Q: The target is GTP cyclohydrolase 1 type 2 homolog from Bacteroidota, and the binder is a nanobody.
Target sequence: MKIKEIVSALERFAPLPLQDGFDNAGLQIGLTDAEATGALLCLDVTEAVLDEAIALGFNLVVSHHPLIFKGYKSITGKDYVERCMLKAIKNDIVIYSAHTNLDNAEWG
Starting nanobody: EVQLVESGGGLVQAGGSLRLFCAASGFTLSGLPVAWLRQAPGKRREWVALIMSNDFLVYADSVKDRFTISRDNAKNTVSLQMNSLKPEDTAIYFCARDDGDEPVLWGQGTQVTVSS

In silico complex, binder last:
Amino acid sequence: MKIKEIVSALERFAPLPLQDGFDNAGLQIGLTDAEATGALLCLDVTEAVLDEAIALGFNLVVSHHPLIFKGYKSITGKDYVERCMLKAIKNDIVIYSAHTNLDNAEWG
Amino acid sequence: EVQLVESGGGLVQAGGSLRLFCAASGFTLSGLPVAWLRQAPGKRREWVALIMSNDFLVYADSVKDRFTISRDNAKNTVSLQMNSLKPEDTAIYFCARDDGDEPVLWGQGTQVTVSS
């Protein structure tokens, strides 16, 4: 199953069109044409979550809160966000944020 | 009528186990993506587990070694086996299914309470 199929299912459960003004929901890092090897769902992307994904051989991390919440002029590992970006890219891990999707979904 | 009904919730001590069921009526769950989500008091609803159309499994990191989602096509159900329960697992648990049509179908939820 391709990563884009998993992402599409998540988007159907909680559609993106209600994104908050400061929120950066949706696909943040990676290429979704790859075959999914496994996925983790988490509250926040951290280096520990990415290390766990690497140890499990998983290539998709879905977070409630966006990892990337502002524009970056450089990515050199200066803070935890940049280190997570580098780690995800170096290990072919796709990062998808579902924050606005889940928070804005209509219930019942 | 097309609906999902959750069952199996209740009160359990920390370290205990529960099995939740998501039962479909009016349609067949086989081959459909099904999710379990939960909502604790005062918190946002969060994903717990997902089973895809081809039985690809996705778990929240907080539950991945303790919970197991599975499909029983003969009973037209999806279940969530919850082991090593913690007080933090206290929530209303909802199931939902996606059949390619809008909107996604949600159950009404079942309460799980884990006492310390």
Every structure and every outcome discussed here is computed; none has been measured. Residues are numbered sequentially along each chain, not by an antibody scheme. The starting nanobody is the first reference. The first mutant has aspartate in place of Asn54, a CDR2 residue that touches the target's Met1. In the computational model, does this change tighten or loosen the complex?

A: It tightens the modelled complex, so this mutant becomes the reference. Asp54 still touches Met1. Nearby, the binder's Leu37 now reaches the target's Leu102 and its Lys64 reaches Leu40, while Trp47 loses Ala14. The clearest chemical difference is the new negative charge, which may suit this spot.

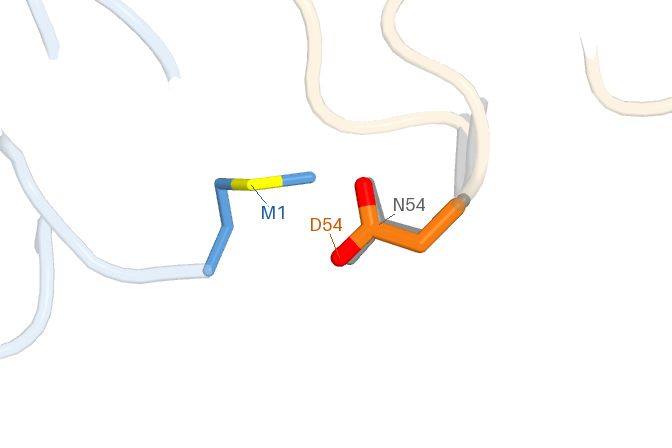
Asparagine 54 (gray) replaced by aspartate (orange), with the target's Met1 in blue. Throughout, dashed lines are the polar contacts of just the one model drawn; some don't hold up in repeat predictions, and the text doesn't count them.

Q: Next, alanine in place of Asp54, the residue now resting against the target's Met1. Is this mutant predicted to bind more tightly or more loosely than the reference?

A: More loosely, by prediction, so the reference stays. Ala54 has no steady contact with the target, and the binder's Leu37 lets go of Leu102, although Trp47 picks up Thr100. Alanine has neither the charge nor the reach of aspartate, which probably explains the loss.

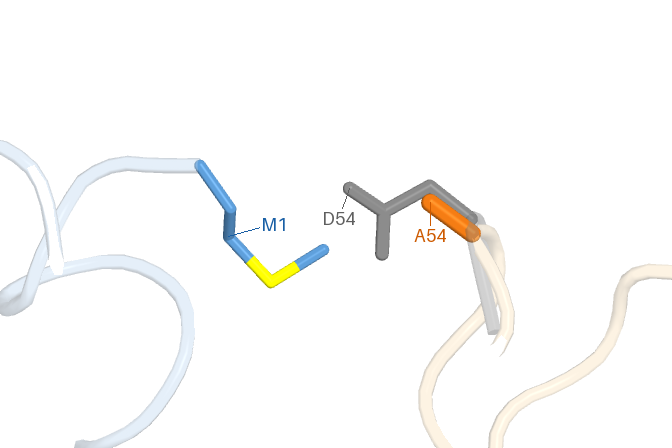
Alanine in place of Asp54, with the target's Met1.

Q: Now two changes together: leucine in place of Phe56 and phenylalanine in place of Ala96. Phe56, in CDR2, lies against the target's Ile6, Ala36, Thr37 and Gly38; Ala96, in CDR3, touches Phe13. Is this mutant predicted to bind more strongly?

A: No, it is predicted to bind more weakly, and the reference is kept. Leu56 and Phe96 touch the same target residues as their predecessors. The backbones of Leu57 and Tyr59 even gain hydrogen bonds with the target's Ala39, and Tyr59 meets Phe58. The contacts therefore don't explain the drop, and the two changes can't be told apart.

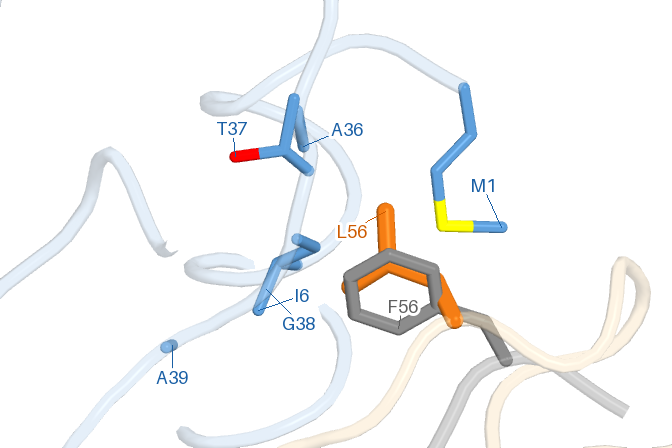
Leucine in place of Phe56, with the target's Met1, Ile6, Ala36, Thr37, Gly38 and Ala39.

Q: Back to position 54, where Asp54 touches the target's Met1. Is the modelled binder improved by methionine there?

A: It appears not; predicted binding worsens, and the reference stands. Met54 makes no steady contact with the target. Methionine is longer than alanine but also uncharged, so the result fits the idea that the acid matters here.

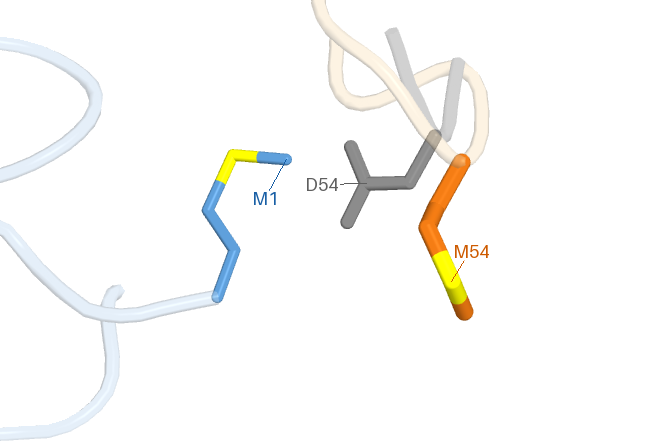
Methionine in place of Asp54, with the target's Met1.

Q: I only have budget for mutants predicted to improve binding. Asp98, in CDR3, touches the target's Arg12 and Phe13 and forms a salt bridge with Arg12. Does valine in place of Asp98 qualify?

A: It doesn't; predicted binding goes down by a large margin, and the reference is unchanged. Val98 still touches both Arg12 and Phe13, but it has no charge to pair with the arginine. Losing that salt bridge is the likely cause.

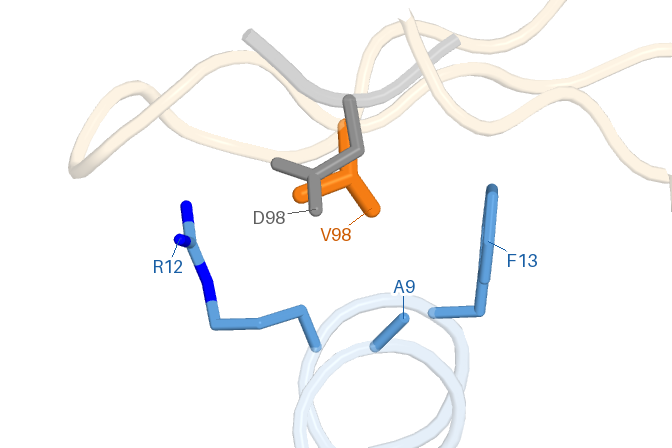
Valine in place of Asp98, with the target's Ala9, Arg12 and Phe13.

Q: Phe56 again, lying against the target's Ile6, Ala36, Thr37 and Gly38. Going by the predictions, should I prioritize asparagine in its place?

A: Yes, prioritize it; predicted binding rises by a large margin, and this mutant is the new reference. Asn56 still touches Ile6, Ala36 and Thr37, and its side chain hydrogen-bonds to the backbone of Ala36 and Gly38. Around it, Asp54's side chain now hydrogen-bonds to Met1's backbone, Leu57 pairs with Ala39 backbone to backbone, and Trp47 touches Ala14. One hydrogen bond, from Gly100's backbone to Arg12, disappears. A small polar side chain can bond to exposed backbone where phenylalanine cannot, which may account for much of the gain.

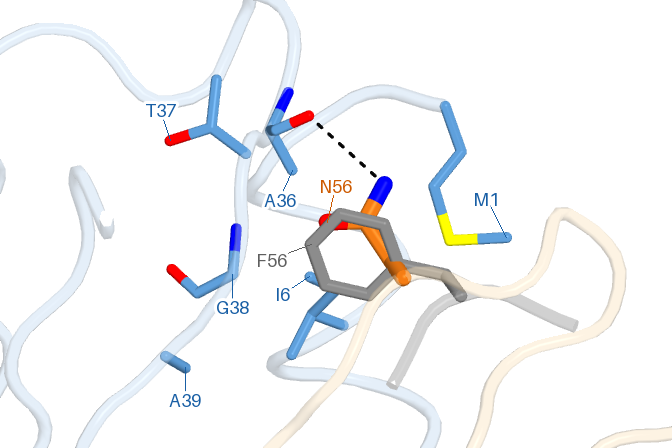
Asparagine in place of Phe56, with the target's Met1, Ile6, Ala36, Thr37, Gly38 and Ala39.

Q: The next mutant carries phenylalanine in place of Met52 and isoleucine in place of Ser53, both in CDR2. Met52 touches the target's Met1, Ile6 and Ala9; Ser53 only grazes Met1. In the computational model, does the pair tighten or loosen the complex?

A: It loosens the modelled complex severely, and the reference stays. The prediction doesn't settle on a reliable binding arrangement, so there are no new contacts to interpret. The rigid phenylalanine ring may not fit where flexible methionine did, but nothing here separates the two changes.

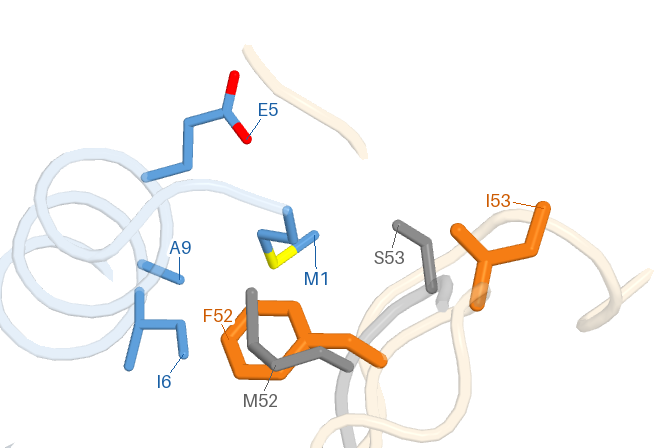
Phenylalanine in place of Met52 and isoleucine in place of Ser53, with the target's Met1, Glu5, Ile6 and Ala9.

Q: Another pair: arginine in place of Ser53, which grazes the target's Met1, and valine in place of Asn56, which touches Ile6, Ala36 and Thr37 and hydrogen-bonds to the backbone of Ala36 and Gly38. Is this mutant predicted to bind more tightly or more loosely than the reference?

A: More tightly, by prediction, and it becomes the reference. Arg53 lies against Met1 and forms a salt bridge with the target's Glu5. Val56 touches Met1 and Ala36 but gives up the side-chain hydrogen bonds. The new charge pair may outweigh that loss, though the changes were not tried separately.

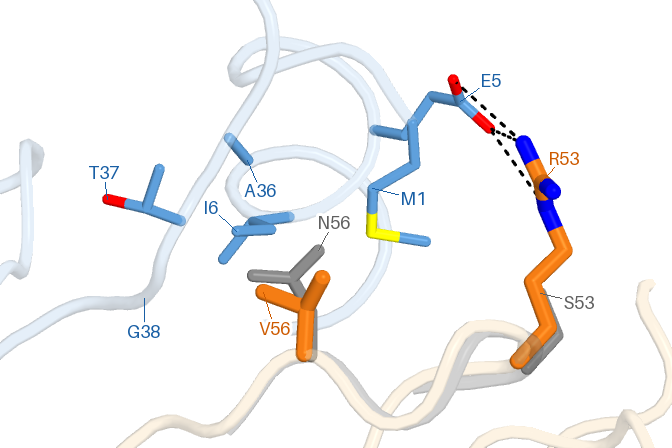
Arginine in place of Ser53 and valine in place of Asn56, with the target's Met1, Glu5, Ile6, Ala36, Thr37 and Gly38.

Q: Leu50, in CDR2, touches the target's Phe13. Is the mutant with glutamate in place of Leu50 predicted to bind more strongly?

A: No, it is predicted to bind far more weakly, and the reference is kept. No dependable placement against the target emerges, so its contacts can't be read. A negative charge facing a greasy aromatic ring is a plausible reason.

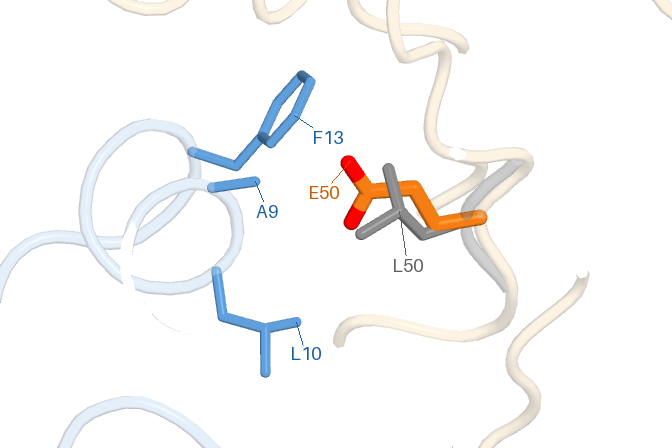
Glutamate in place of Leu50, laid onto the earlier design's pose, with the target's Ala9, Leu10 and Phe13.

Q: Two CDR2 changes next: phenylalanine in place of Val56, which touches the target's Met1 and Ala36, and isoleucine in place of Val58, which touches Ala39 and Leu41. Is the modelled binder improved by them?

A: It appears not; predicted binding worsens greatly, and the reference stays. Phe56 touches more of the target, adding Ile6, Thr37 and Gly38, and Ile58 adds Ile6. Yet Leu57 and Tyr59 lose backbone hydrogen bonds with Ala39, and Tyr59 leaves Phe58. The added bulk may disturb that backbone pairing, but the pair can't be untangled.

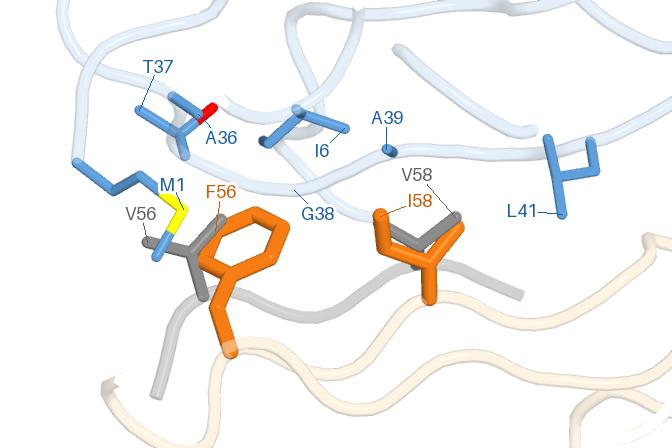
Phenylalanine in place of Val56 and isoleucine in place of Val58, with the target's Met1, Ile6, Ala36, Thr37, Gly38, Ala39 and Leu41.

Q: I can still only fund mutants with a predicted gain. Does methionine in place of Val58, the residue against the target's Ala39 and Leu41, qualify?

A: It doesn't; predicted binding falls steeply, and the reference is unchanged. Met58 keeps both contacts and adds Leu10, but Trp47 loses Ala14 and Val56 loses Met1. The longer side chain probably crowds a place that suits compact valine.

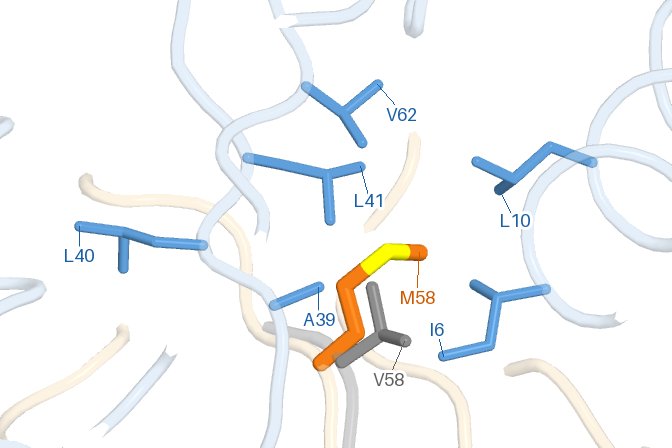
Methionine in place of Val58, with the target's Ile6, Leu10, Ala39, Leu40, Leu41 and Val62.

Q: Tyr59, at the end of CDR2, pairs through its backbone with the target's Ala39 and Leu41 and rests its side chain on Phe58. Going by the predictions, should I prioritize glutamate in its place?

A: No, deprioritize it; predicted binding falls, and the reference stands. Glu59 keeps the backbone bonds and the Phe58 contact. Asp61 gains Leu40 and Gly100's backbone bonds to Arg12, while Trp47 loses Ala14. An acid is probably a poorer partner for Phe58 than tyrosine's ring.

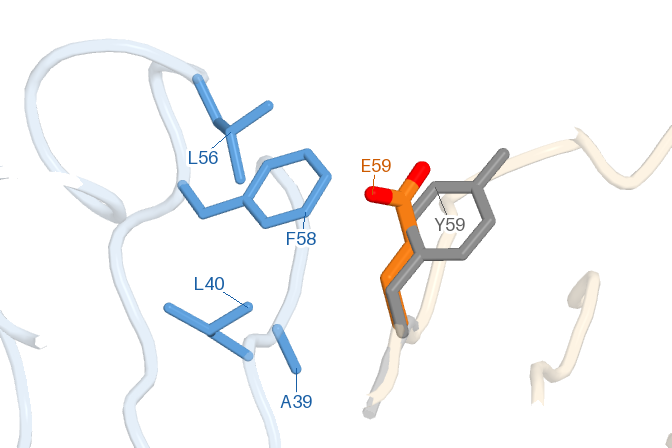
Glutamate in place of Tyr59, with the target's Ala39, Leu40, Leu56 and Phe58.

Q: Two CDR3 changes together: proline in place of Arg97, which comes only marginally near the target's Phe13, and arginine in place of Gly100, which is similarly marginal to Arg12. In the computational model, do they tighten or loosen the complex?

A: They loosen the modelled complex badly, so the reference stays. Pro97 remains marginal, while Arg100 sits against Arg12. Elsewhere, Pro33 loses Phe13 and Trp47 loses Ala14. Two positive charges side by side may repel, though proline's share is unknown.

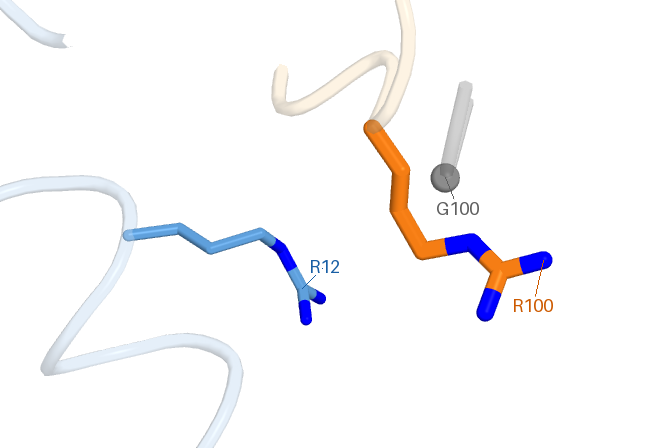
Arginine in place of Gly100, with the target's Arg12.

Q: Next, leucine in place of Asp54, whose side chain hydrogen-bonds to Met1's backbone, plus lysine in place of Tyr59, which pairs with Ala39 and Leu41 and touches Phe58. Is this mutant predicted to bind more tightly or more loosely than the reference?

A: Neither; it is predicted to bind about as well, and the reference is kept. Leu54 only skims Met1, whereas Lys59 keeps all of tyrosine's listed contacts. Asp61 gains Leu40 and moves away from the like-charged Glu52, but Lys64 loses its salt bridge with Glu52 and Trp47 loses Ala14. Gains and losses may roughly cancel.

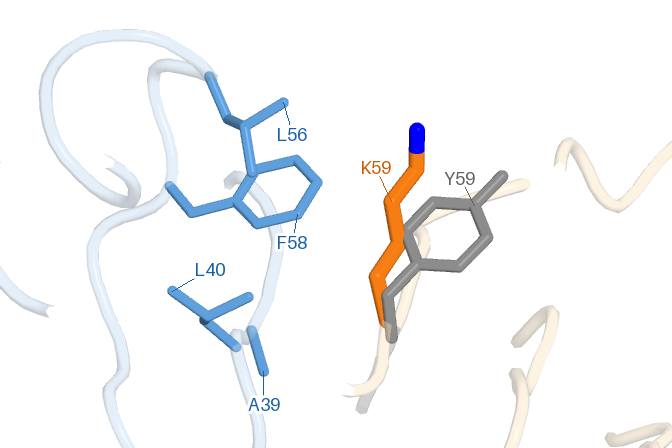
Lysine in place of Tyr59, with the target's Ala39, Leu40, Leu56 and Phe58.

Q: Arg97 by itself now, with its marginal approach to the target's Phe13. Is the mutant with lysine in its place predicted to bind more strongly?

A: No, it is predicted to bind more weakly, and the reference stays. Lys97 is just as marginal to Phe13, and the positive charge is retained. The contacts don't explain the loss.

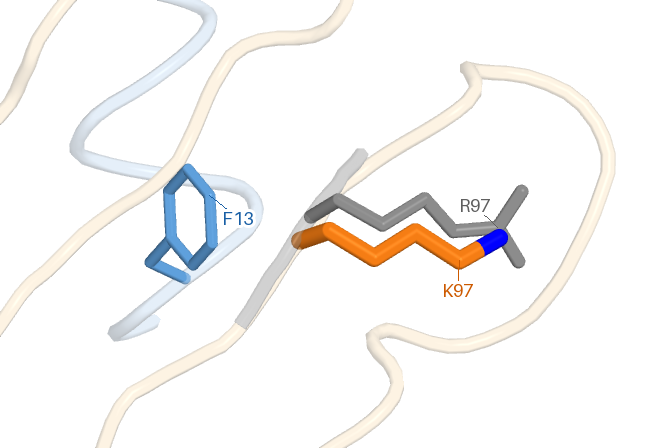
Lysine in place of Arg97, with the target's Phe13.

Q: Val58 once more, against the target's Ala39 and Leu41. Is the modelled binder improved by glutamine there?

A: It appears not; predicted binding worsens greatly, and the reference stands. The model finds no trustworthy pose, leaving no contacts to compare. A polar amide is probably a poor match for these nonpolar neighbours.

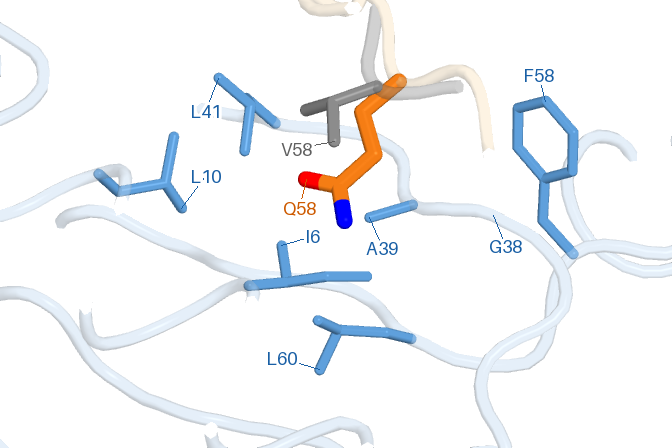
Glutamine in place of Val58, laid onto the earlier design's pose, with the target's Ile6, Leu10, Gly38, Ala39, Leu41, Phe58 and Leu60.

Q: Val34, in CDR1, sits at the margin of the target's Phe13. With money only for predicted gains, does tryptophan in place of Val34 qualify?

A: It doesn't; predicted binding drops sharply, and the reference is unchanged. Trp34 makes no steady contact with the target, and Trp47 loses Ala14, though Gly100's backbone bonds to Arg12. So large a side chain may simply not fit here.

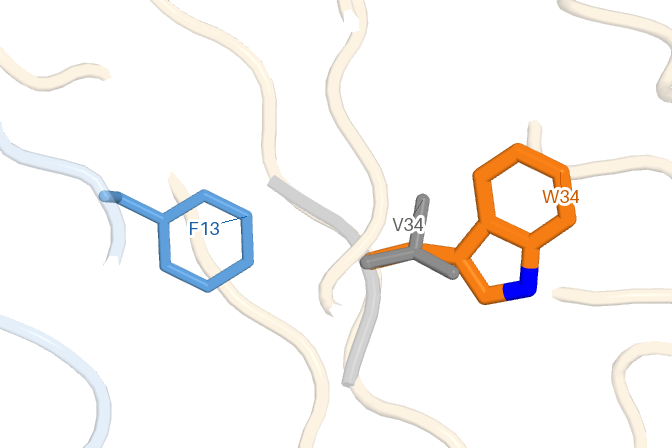
Tryptophan in place of Val34, with the target's Phe13.

Q: Finally, Glu102, in CDR3, hydrogen-bonds to the target's Arg12 through its backbone. Should the predictions lead me to prioritize arginine in its place?

A: No particular reason; predicted binding is about unchanged, and the reference remains. Arg102 keeps the same hydrogen bond. Since the backbone makes it, the side chain may matter little.

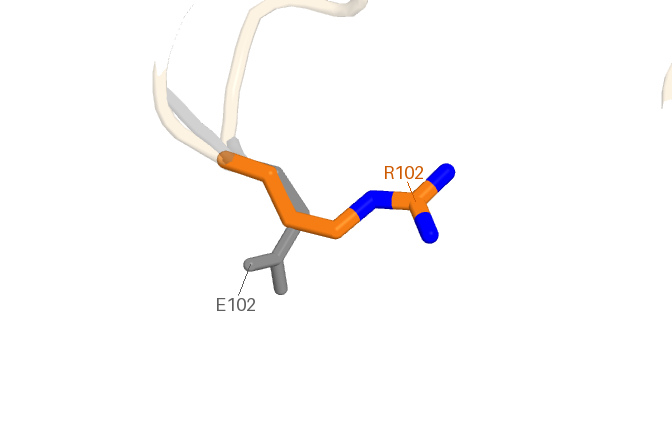
Arginine in place of Glu102, with no target residue close enough to be drawn.

Q: Which design is the overall best, then?

A: It is the mutant that brought in Arg53 and Val56, on top of the earlier Asp54. It is predicted to bind far better than the starting nanobody.
Final nanobody: EVQLVESGGGLVQAGGSLRLFCAASGFTLSGLPVAWLRQAPGKRREWVALIMRDDVLVYADSVKDRFTISRDNAKNTVSLQMNSLKPEDTAIYFCARDDGDEPVLWGQGTQVTVSS

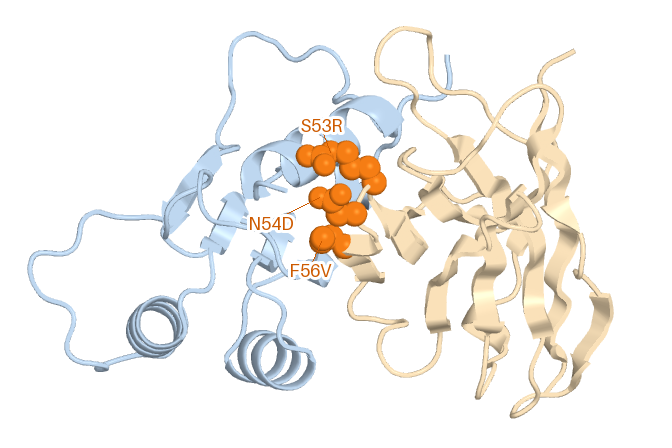
The whole final complex, with the target in pale blue, the binder in pale orange, and the side chains that differ from the start as orange spheres.

Q: What does this target want from a binder?

A: The predictions favor a CDR2 with a compact, nonpolar middle and charges placed to match the target. Val58, against Ala39 and Leu41, should stay: methionine and glutamine each cost a great deal. Leu50 should stay nonpolar against Phe13. At position 56, asparagine clearly beats phenylalanine; valine also serves, though it arrived with Arg53, and bulkier choices did poorly in combination.

For charge, keep Asp98 opposite Arg12, the best-supported salt bridge. An acid at 54, near Met1, is favored over asparagine, alanine and methionine, though leucine held level when paired with Lys59. Arg53 opposite Glu5 looks useful, but was never tested apart from Val56.

Avoid glutamate at 59 and tryptophan at 34. Keep Arg97, even though its advantage over lysine is unexplained, and be wary of adding positive charge beside Arg12 at position 100. Position 102 looks tolerant. Above all, more contacts don't guarantee stronger predicted binding: Phe56 with Ile58 touched more of the target and still fared far worse.